A phenylalanine flanked by alanine, leucine and isoleucine side chains is the landmark of this site on FlgN, a flagellar biosynthesis protein from Rhodobacterales. It sits in a long helical surface that mixes nonpolar patches with charged residues. The starting design was a 63-residue minibinder that laid its second helix along that surface, with further contacts from its first helix and connecting loop.

Target sequence: MTSEQSACVTAIKALNGVLRQEIKALQAGDFVAVQELQAEKERLGAELKAAASLLDDSARLELRREFAALAGLIEQDRVLLERVASAAGDVGRELRRIRDRHSLGGLYGKSGQTQERPQAGSARIDASL

Starting binder: NEEEEEEMMELLREAQKAFNAAYRRYRRRRDGGDDDTDAIIEFIIKYFEFSRPVSKFLLLVLQ

Backbone model:
């Protein structure tokens, strides 16, 4: 087995572990754990891409089982990632709508501070005294 | 960061489009009985190109 094949196998095995952890974290809604995994996932993905680009056709075929196993985990992970990305996008759009409504109402307050006509700012009119 | 979120959503859509194309090719080859290792590798590589902007988007929205 060449050093490029060894690098691929090592990266694939590490990625299998990372992807299993990410799948578990996504299923549990543990997005801190998901975020903590991303640096290693990116590093290993780059290492695999680099090593795989150096493989000839026969070496690629020798590692087909390893690549296929990784692809199976990727199929699972992508469904969960797409669900989370879609949900996060919905929340982000809703927060922007709330912020935009608040910003329009606060735009004059920000430039002129006229929001203190009744005394004190926003939700702490009495507290800002 | 409305502008950053909009740019990130565009990057996410483009990455998803490319990844889904690679996934469909990989699936067609596999379902047709064609043992195309190159299609498997392309699918894997496009996944990492897709997962990177998803990760950045999650960081942006969840902070």
């Amino acid at each position: 087995m060449t050093s490029e094949q060894s690098a691929c196998v090592t990266a694939i095995k590490a990625l299998n572990g990372v992807l299993r952890q990410e799948i578990k974290a996504l299923q549990a809604g543990d997005f801190v754990a998901v975020q903590e995994l991303q640096a290693e996932k990116e590093r290993l993905g780059a290492e695999l891409k680099a090593a795989a680009s150096l493989l000839d056709d026969s070496a690629r075929l020798e590692l087909r089982r390893e690549f296929a196993a990784l692809a199976g985990l990727i199929e699972q992970d992508r469904v969960l990632l797409e669900r989370v990305a879609s949900a996060a996008g919905d929340v982000g759009r809703e927060l922007r709508r709330i912020r935009d409504r608040h910003s329009l109402g606060g735009l004059y307050g920000k430039s002129g501070q006229t929001q203190e006509r009744p005394q004190a700012g926003s939700a702490r009119i009495d507290a800002s005294l | 960061n409305e502008e950053e979120e909009e740019e990130m959503m565009e990057l996410l859509r483009e990455a998803q489009k490319a990844f889904n194309a690679a996934y469909r090719r990989y699936r067609r080859r596999r379902d047709g009985g064609d043992d195309d290792t190159d299609a498997i590798i392309e699918f894997i590589i496009k996944y990492f190109e897709f997962s990177r902007p998803v990760s950045k988007f999650l960081l942006l929205v969840l902070q």

Nothing was measured here: every structure and outcome came from a computational prediction.

## Mutant 1: Y26H and I41N

Binder Tyr26, in the first helix, touched target Ala71 and hydrogen-bonded to Glu75, while binder Ile41, in the second, lay against target Arg60 and Phe67. The pair was expected to weaken binding severely. No reliable pose emerged, so neither change could be singled out, though asparagine seems a poor partner for a phenyl ring.

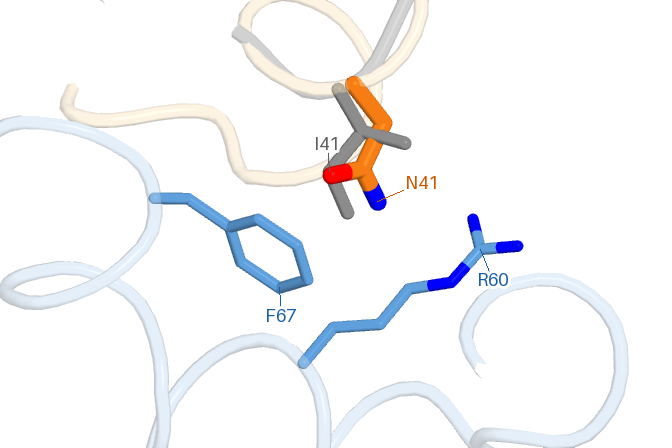
I41N overlaid on the earlier pose, with the old side chain gray, the new one orange and target Arg60 and Phe67 blue. Dashes in these pictures mark polar contacts in a single prediction; the description keeps to bonds found in a majority of the models.

## Mutant 2: G33N

Gly33, in the binder's loop, had no lasting contact with the target. Bearing G33N, the binder was predicted to bind about as strongly, and the change was dropped. Asparagine found no steady partner either.

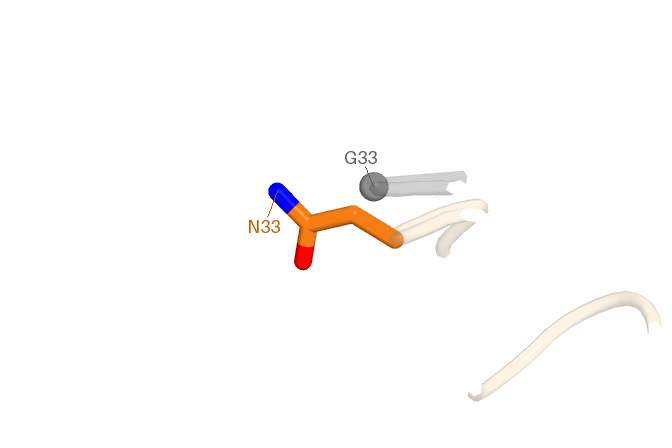
G33N, with no target residue near enough to draw.

## Mutant 3: I44M

Ile44, in the binder's second helix, rested on target Phe67, Leu70, Ala71 and Ile74. The computed verdict on I44M was favorable, making this the best design so far. Methionine kept target Ile74 and traded the others for Gly45 and Leu48. Its longer, unbranched chain probably bridged the two target helices better.

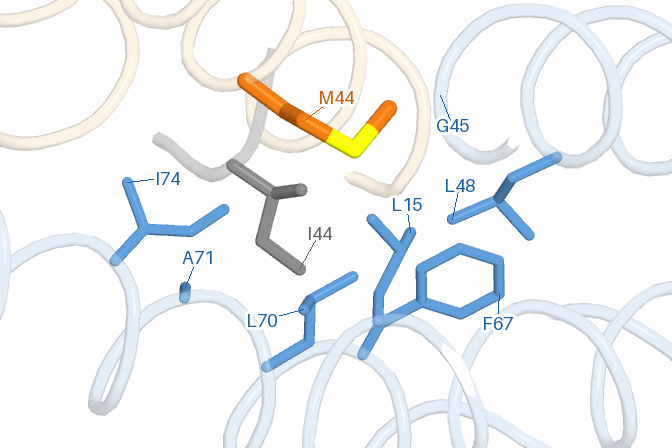
I44M among target Gly45, Leu48, Phe67, Leu70, Ala71 and Ile74.

## Mutant 4: F57L and Q63E

Binder Phe57 covered target Ala88, and the binder's terminal Gln63 had no steady partner. Relative to the best design so far, predicted binding deteriorated. Neither new residue held a contact, suggesting that leucine lacked the ring's reach, although the added charge may also have mattered.

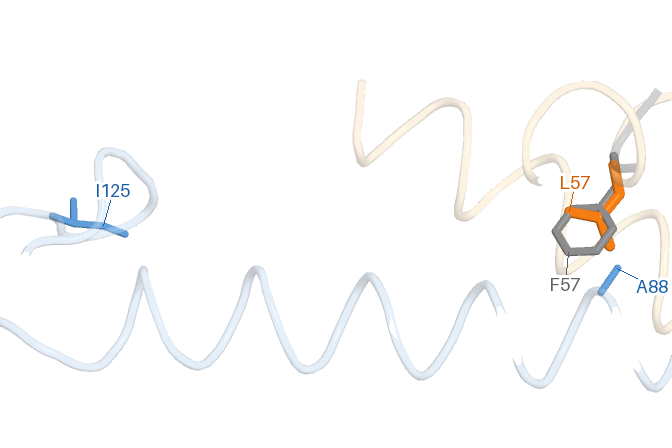
F57L with target Ala88 and Ile125.

## Mutant 5: D38V

Asp38, early in the binder's second helix, formed a salt bridge with target Arg60. With D38V, the modelled binder held the target far less firmly. Valine only grazed the arginine, and since this change came alone, the lost charge pairing was the likely cause.

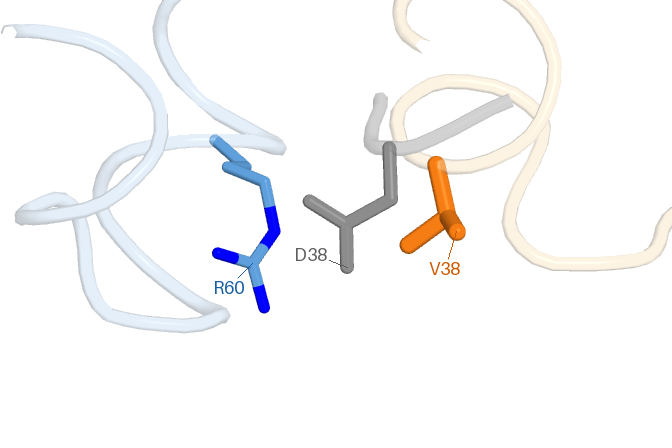
D38V beside target Arg60.

## Mutant 6: I40T and F57Y

Binder Ile40 contacted target Phe67 and Ala71, and binder Phe57 contacted target Ala88. The prediction was that this mutant may well bind far less avidly. Threonine retained only target Phe67, while tyrosine reached Ala88 and Gly89. I would suspect the smaller, more polar threonine on a nonpolar patch, but it was not tested alone.

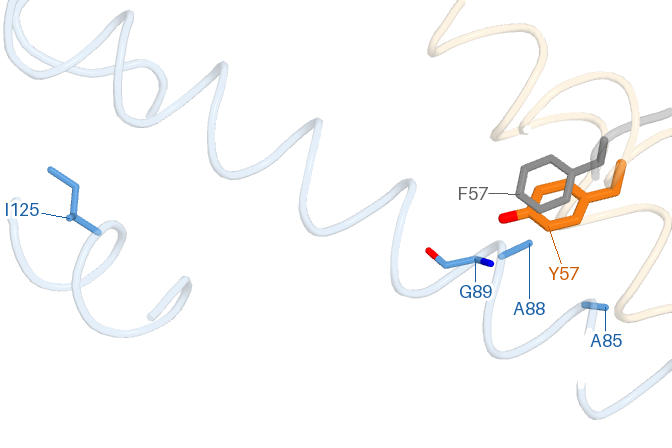
F57Y with target Ala85, Ala88, Gly89 and Ile125.

## Mutant 7: R52H and K56M

Binder Arg52 touched target Gln38 and salt-bridged to Glu42, and the backbone of binder Lys56 hydrogen-bonded to target Gln35. These changes were expected to weaken binding greatly. Histidine made a hydrogen bond in place of the salt bridge, and methionine scarcely met target Gln35. Two positive charges had gone and packing had altered farther along the helix, leaving the cause unresolved.

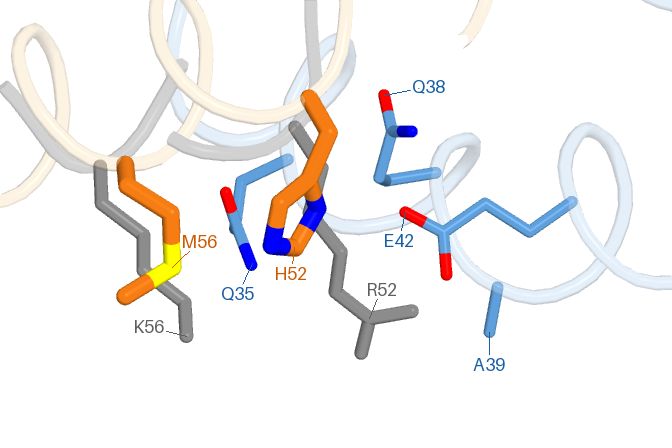
R52H and K56M with target Gln35, Gln38, Ala39 and Glu42.

## Mutant 8: Y47F and L58T

Binder Tyr47 sat among target Ile74, Asp77, Arg78 and Leu81, hydrogen-bonding to Asp77 and the Arg78 backbone. Binder Leu58 touched target Phe31 and Val84. Bearing both substitutions, the binder was predicted to bind more strongly, and both were carried forward.

Each new residue kept the same packing partners, and binder Phe50 gained target Leu81 and Glu82. Perhaps the tyrosine's hydrogen bonds had not repaid the cost of burying its hydroxyl, or the smaller threonine let the helix settle better.

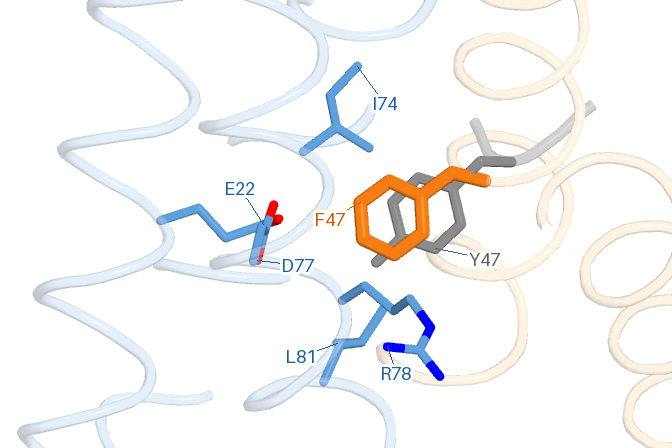
Y47F among target Glu22, Ile74, Asp77, Arg78 and Leu81.

## Mutant 9: F43Y and T58Y

Binder Phe43 lay on target Ala71, Ile74 and Glu75, and binder Thr58 on target Phe31 and Val84. The computed call was strongly unfavorable. Binder Tyr43 lost target Ala71, whereas Tyr58 added target Ala85 and Ala88 and hydrogen bonds to the target backbone. Binder Phe57 and Leu59 each lost a contact, so the bulky ring between them may have gained at their expense.

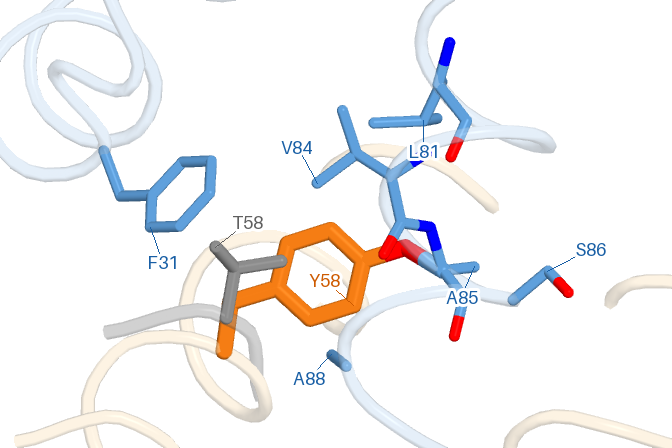
T58Y with target Phe31, Leu81, Val84, Ala85 and Ala88.

## Mutant 10: E2Q and R30N

In the first helix, binder Glu2 sat near the like-charged target Asp100, and binder Arg30 salt-bridged to target Glu75. Against the best design so far, predicted binding declined. Glutamine leaned on target Arg96, while asparagine had no steady contact. Losing the bridge plausibly outweighed any relief of repulsion, even though binder Arg27 took up pairing with target Glu75.

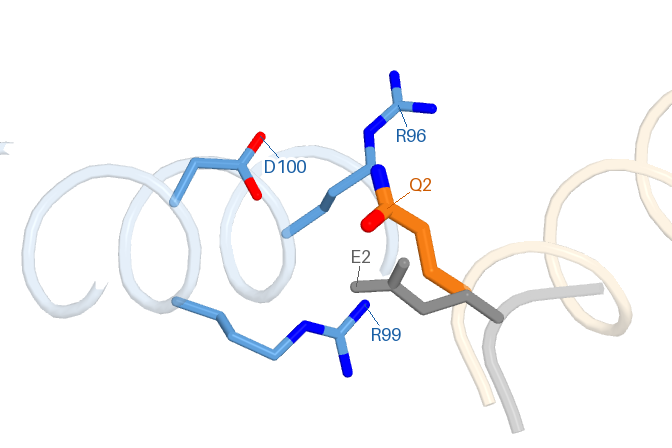
E2Q with target Arg96, Arg99 and Asp100.

## Mutant 11: E5D and M44E

Binder Glu5 paired with target Arg99, and binder Met44 nestled against target Gly45, Leu48 and Ile74. With these changes, the modelled binder held the target much less firmly. The pose moved, the shorter aspartate lost the salt bridge, and glutamate landed among target Phe67, Leu70, Ala71 and Ile74. Burying that charge probably cost more than its hydrogen bond to the target's Ala71 backbone returned.

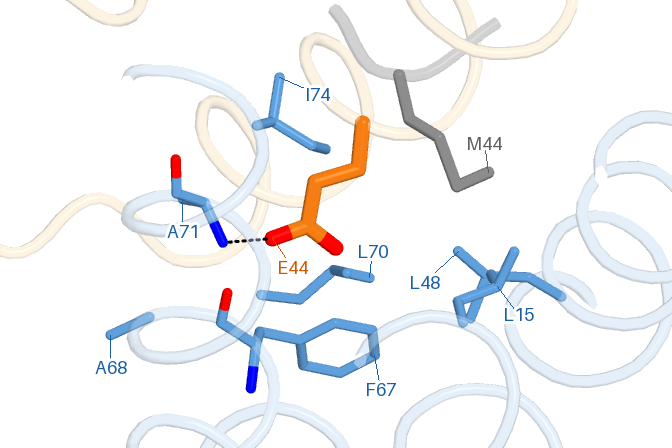
M44E among target Leu48, Phe67, Leu70, Ala71 and Ile74.

## Mutant 12: I45T and F57Y

Binder Ile45 touched target Gly45 and Lys49, and binder Phe57 touched target Ala88 and Gly89. The prediction was that this mutant may well bind much as before, and neither change was kept. Threonine only brushed target Lys49, and tyrosine stayed on Ala88. Both seemed tolerated, which pointed further toward I40T as the problem in mutant 6.

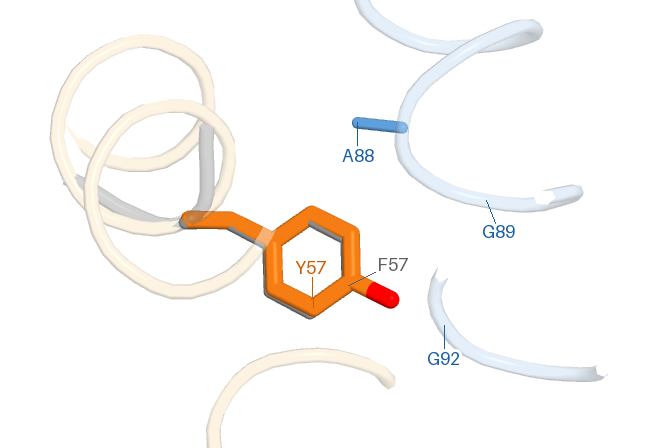
F57Y with target Ala88, Gly89 and Gly92.

## Mutant 13: R52D and S55A

Binder Arg52 salt-bridged to target Glu42, while binder Ser55 hydrogen-bonded to target Gln35 and touched Gln38. The pair was expected to improve binding and joined the best design so far.

Aspartate lay against target Gln38, and alanine against Val34 and Gln35. Binder Ser51 also gained target Leu81, and binder Thr58 gained target Ala88. The salt bridge was evidently dispensable here. A shorter side chain at 52 and a helix-favoring alanine at 55 may have seated this stretch better, though their shares could not be separated.

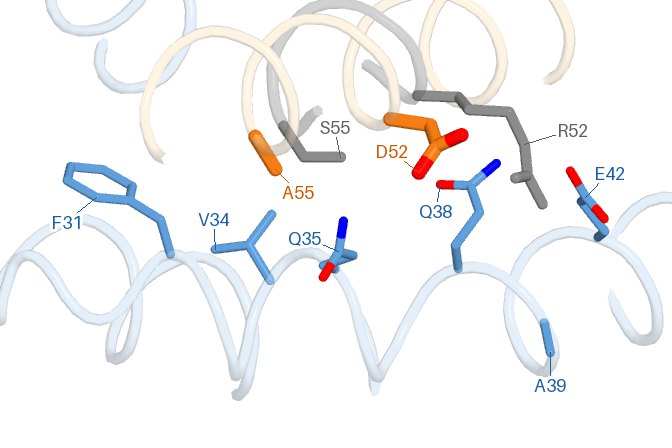
S55A and R52D with target Val34, Gln35, Gln38 and Glu42.

## Mutant 14: D38R and K56G

Binder Asp38 still paired with target Arg60, and binder Lys56 just skimmed target Gln35. Bearing these substitutions, the binder was predicted to bind far less strongly. It had no dependable pose. Arginine facing arginine would likely repel, consistent with the cost of D38V, and glycine may have loosened the helix.

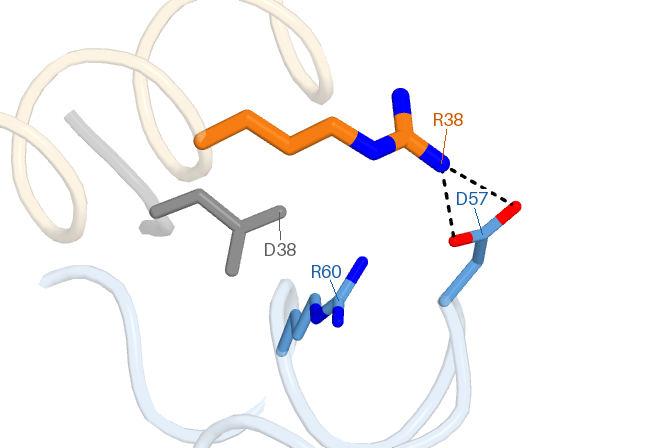
D38R with target Asp57 and Arg60.

## Mutant 15: A55E and V61E

Binder Ala55 touched target Val34 and Gln35, and binder Val61 touched target Ala88 and Val91. The computed verdict was heavily unfavorable. In a shifted pose, binder Glu55 bridged to target Lys41 but approached the acidic Glu22 and Asp77, while binder Glu61 lost target Val91. Both spots probably suited compact, uncharged side chains better.

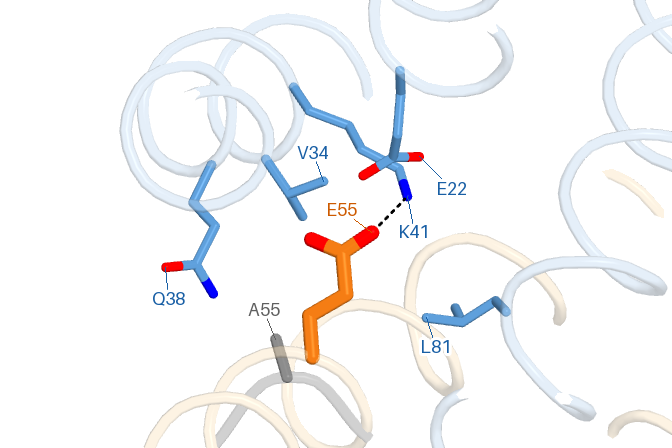
A55E, with the old binder overlaid on the new pose, near target Glu22, Val34, Gln38, Lys41 and Leu81.

## Mutant 16: D35Y and M44D

Asp35, in the binder's loop, touched target Arg64, and binder Met44 contacted target Gly45, Leu48 and Ile74. Relative to the best design so far, predicted binding fell sharply. There was no trustworthy pose to inspect, but an acid at the nonpolar position 44 was again the natural suspect.

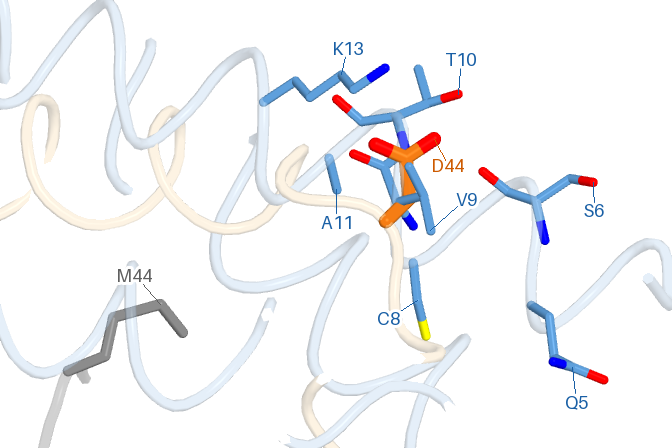
M44D overlaid on the earlier pose, with target residues including Cys8, Val9, Thr10 and Lys13.

## Mutant 17: G33N

Binder Gly33 still had no regular partner on the target. With G33N, the modelled binder held the target about as firmly, so glycine stayed. Asparagine again made no lasting contact, as would fit a position outside the interface.

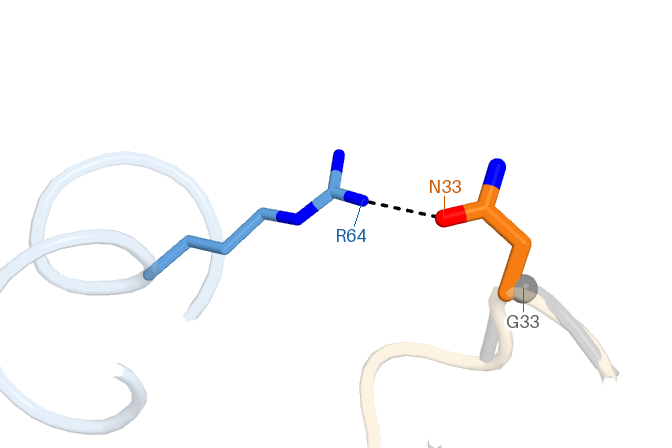
G33N with target Arg64.

## Mutant 18: T37I and T58L

Binder Thr37 touched target Arg60 and Phe67, and binder Thr58 touched target Phe31, Val84 and Ala88. The prediction was that this mutant may well bind less avidly. Isoleucine kept the same partners, but leucine lost target Ala88, and binder Ser51 lost target Leu81. That fitted a preference for a small residue at 58, without clearing T37I.

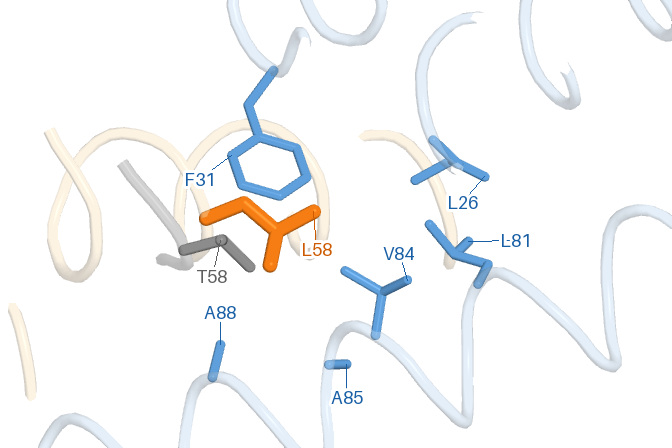
T58L with target Phe31, Leu81, Val84, Ala85 and Ala88.

## The resulting design and its lessons

The overall best was mutant 13, carrying I44M, Y47F, R52D, S55A and L58T. It was predicted to bind far better than the starting design, with a confidently modelled interface.

Final binder: NEEEEEEMMELLREAQKAFNAAYRRYRRRRDGGDDDTDAIIEFMIKFFEFSDPVAKFTLLVLQ

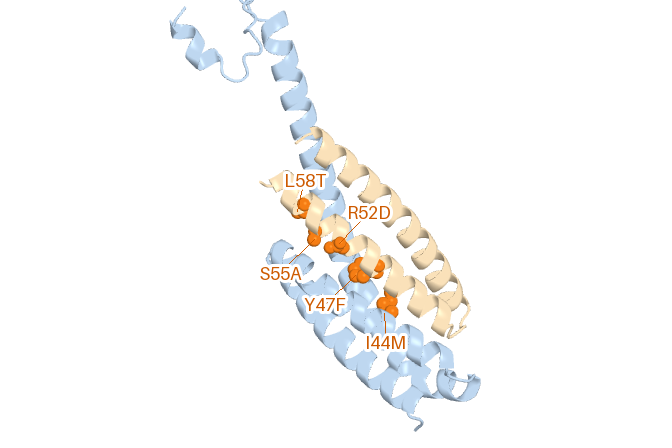
The final complex, with the target pale blue, the binder pale orange and side chains that differ from the start as orange spheres.

The predictions favored a largely nonpolar stripe along the binder's second helix. Ile40 and Ile41 covered target Phe67, a flexible Met44 reached target Leu48 and Ile74, and phenylalanines at 43 and 47 shared target Ile74. Farther along, they favored small residues at 55 and 58, facing target Val34 and Val84, and an aromatic ring at 57 over target Ala88. Around that stripe, the clearest preference was an acid at binder position 38 for target Arg60, with weaker support for binder Arg30 and Glu5 opposite target Glu75 and Arg99.

They argued against removing the acid at 38, putting acids at 44, 55 or 61, making 40 or 41 polar, and adding bulk at 58. Only the benefit of Met44 and the cost of replacing Asp38 were isolated by single changes, so the other preferences remain inferences from paired ones.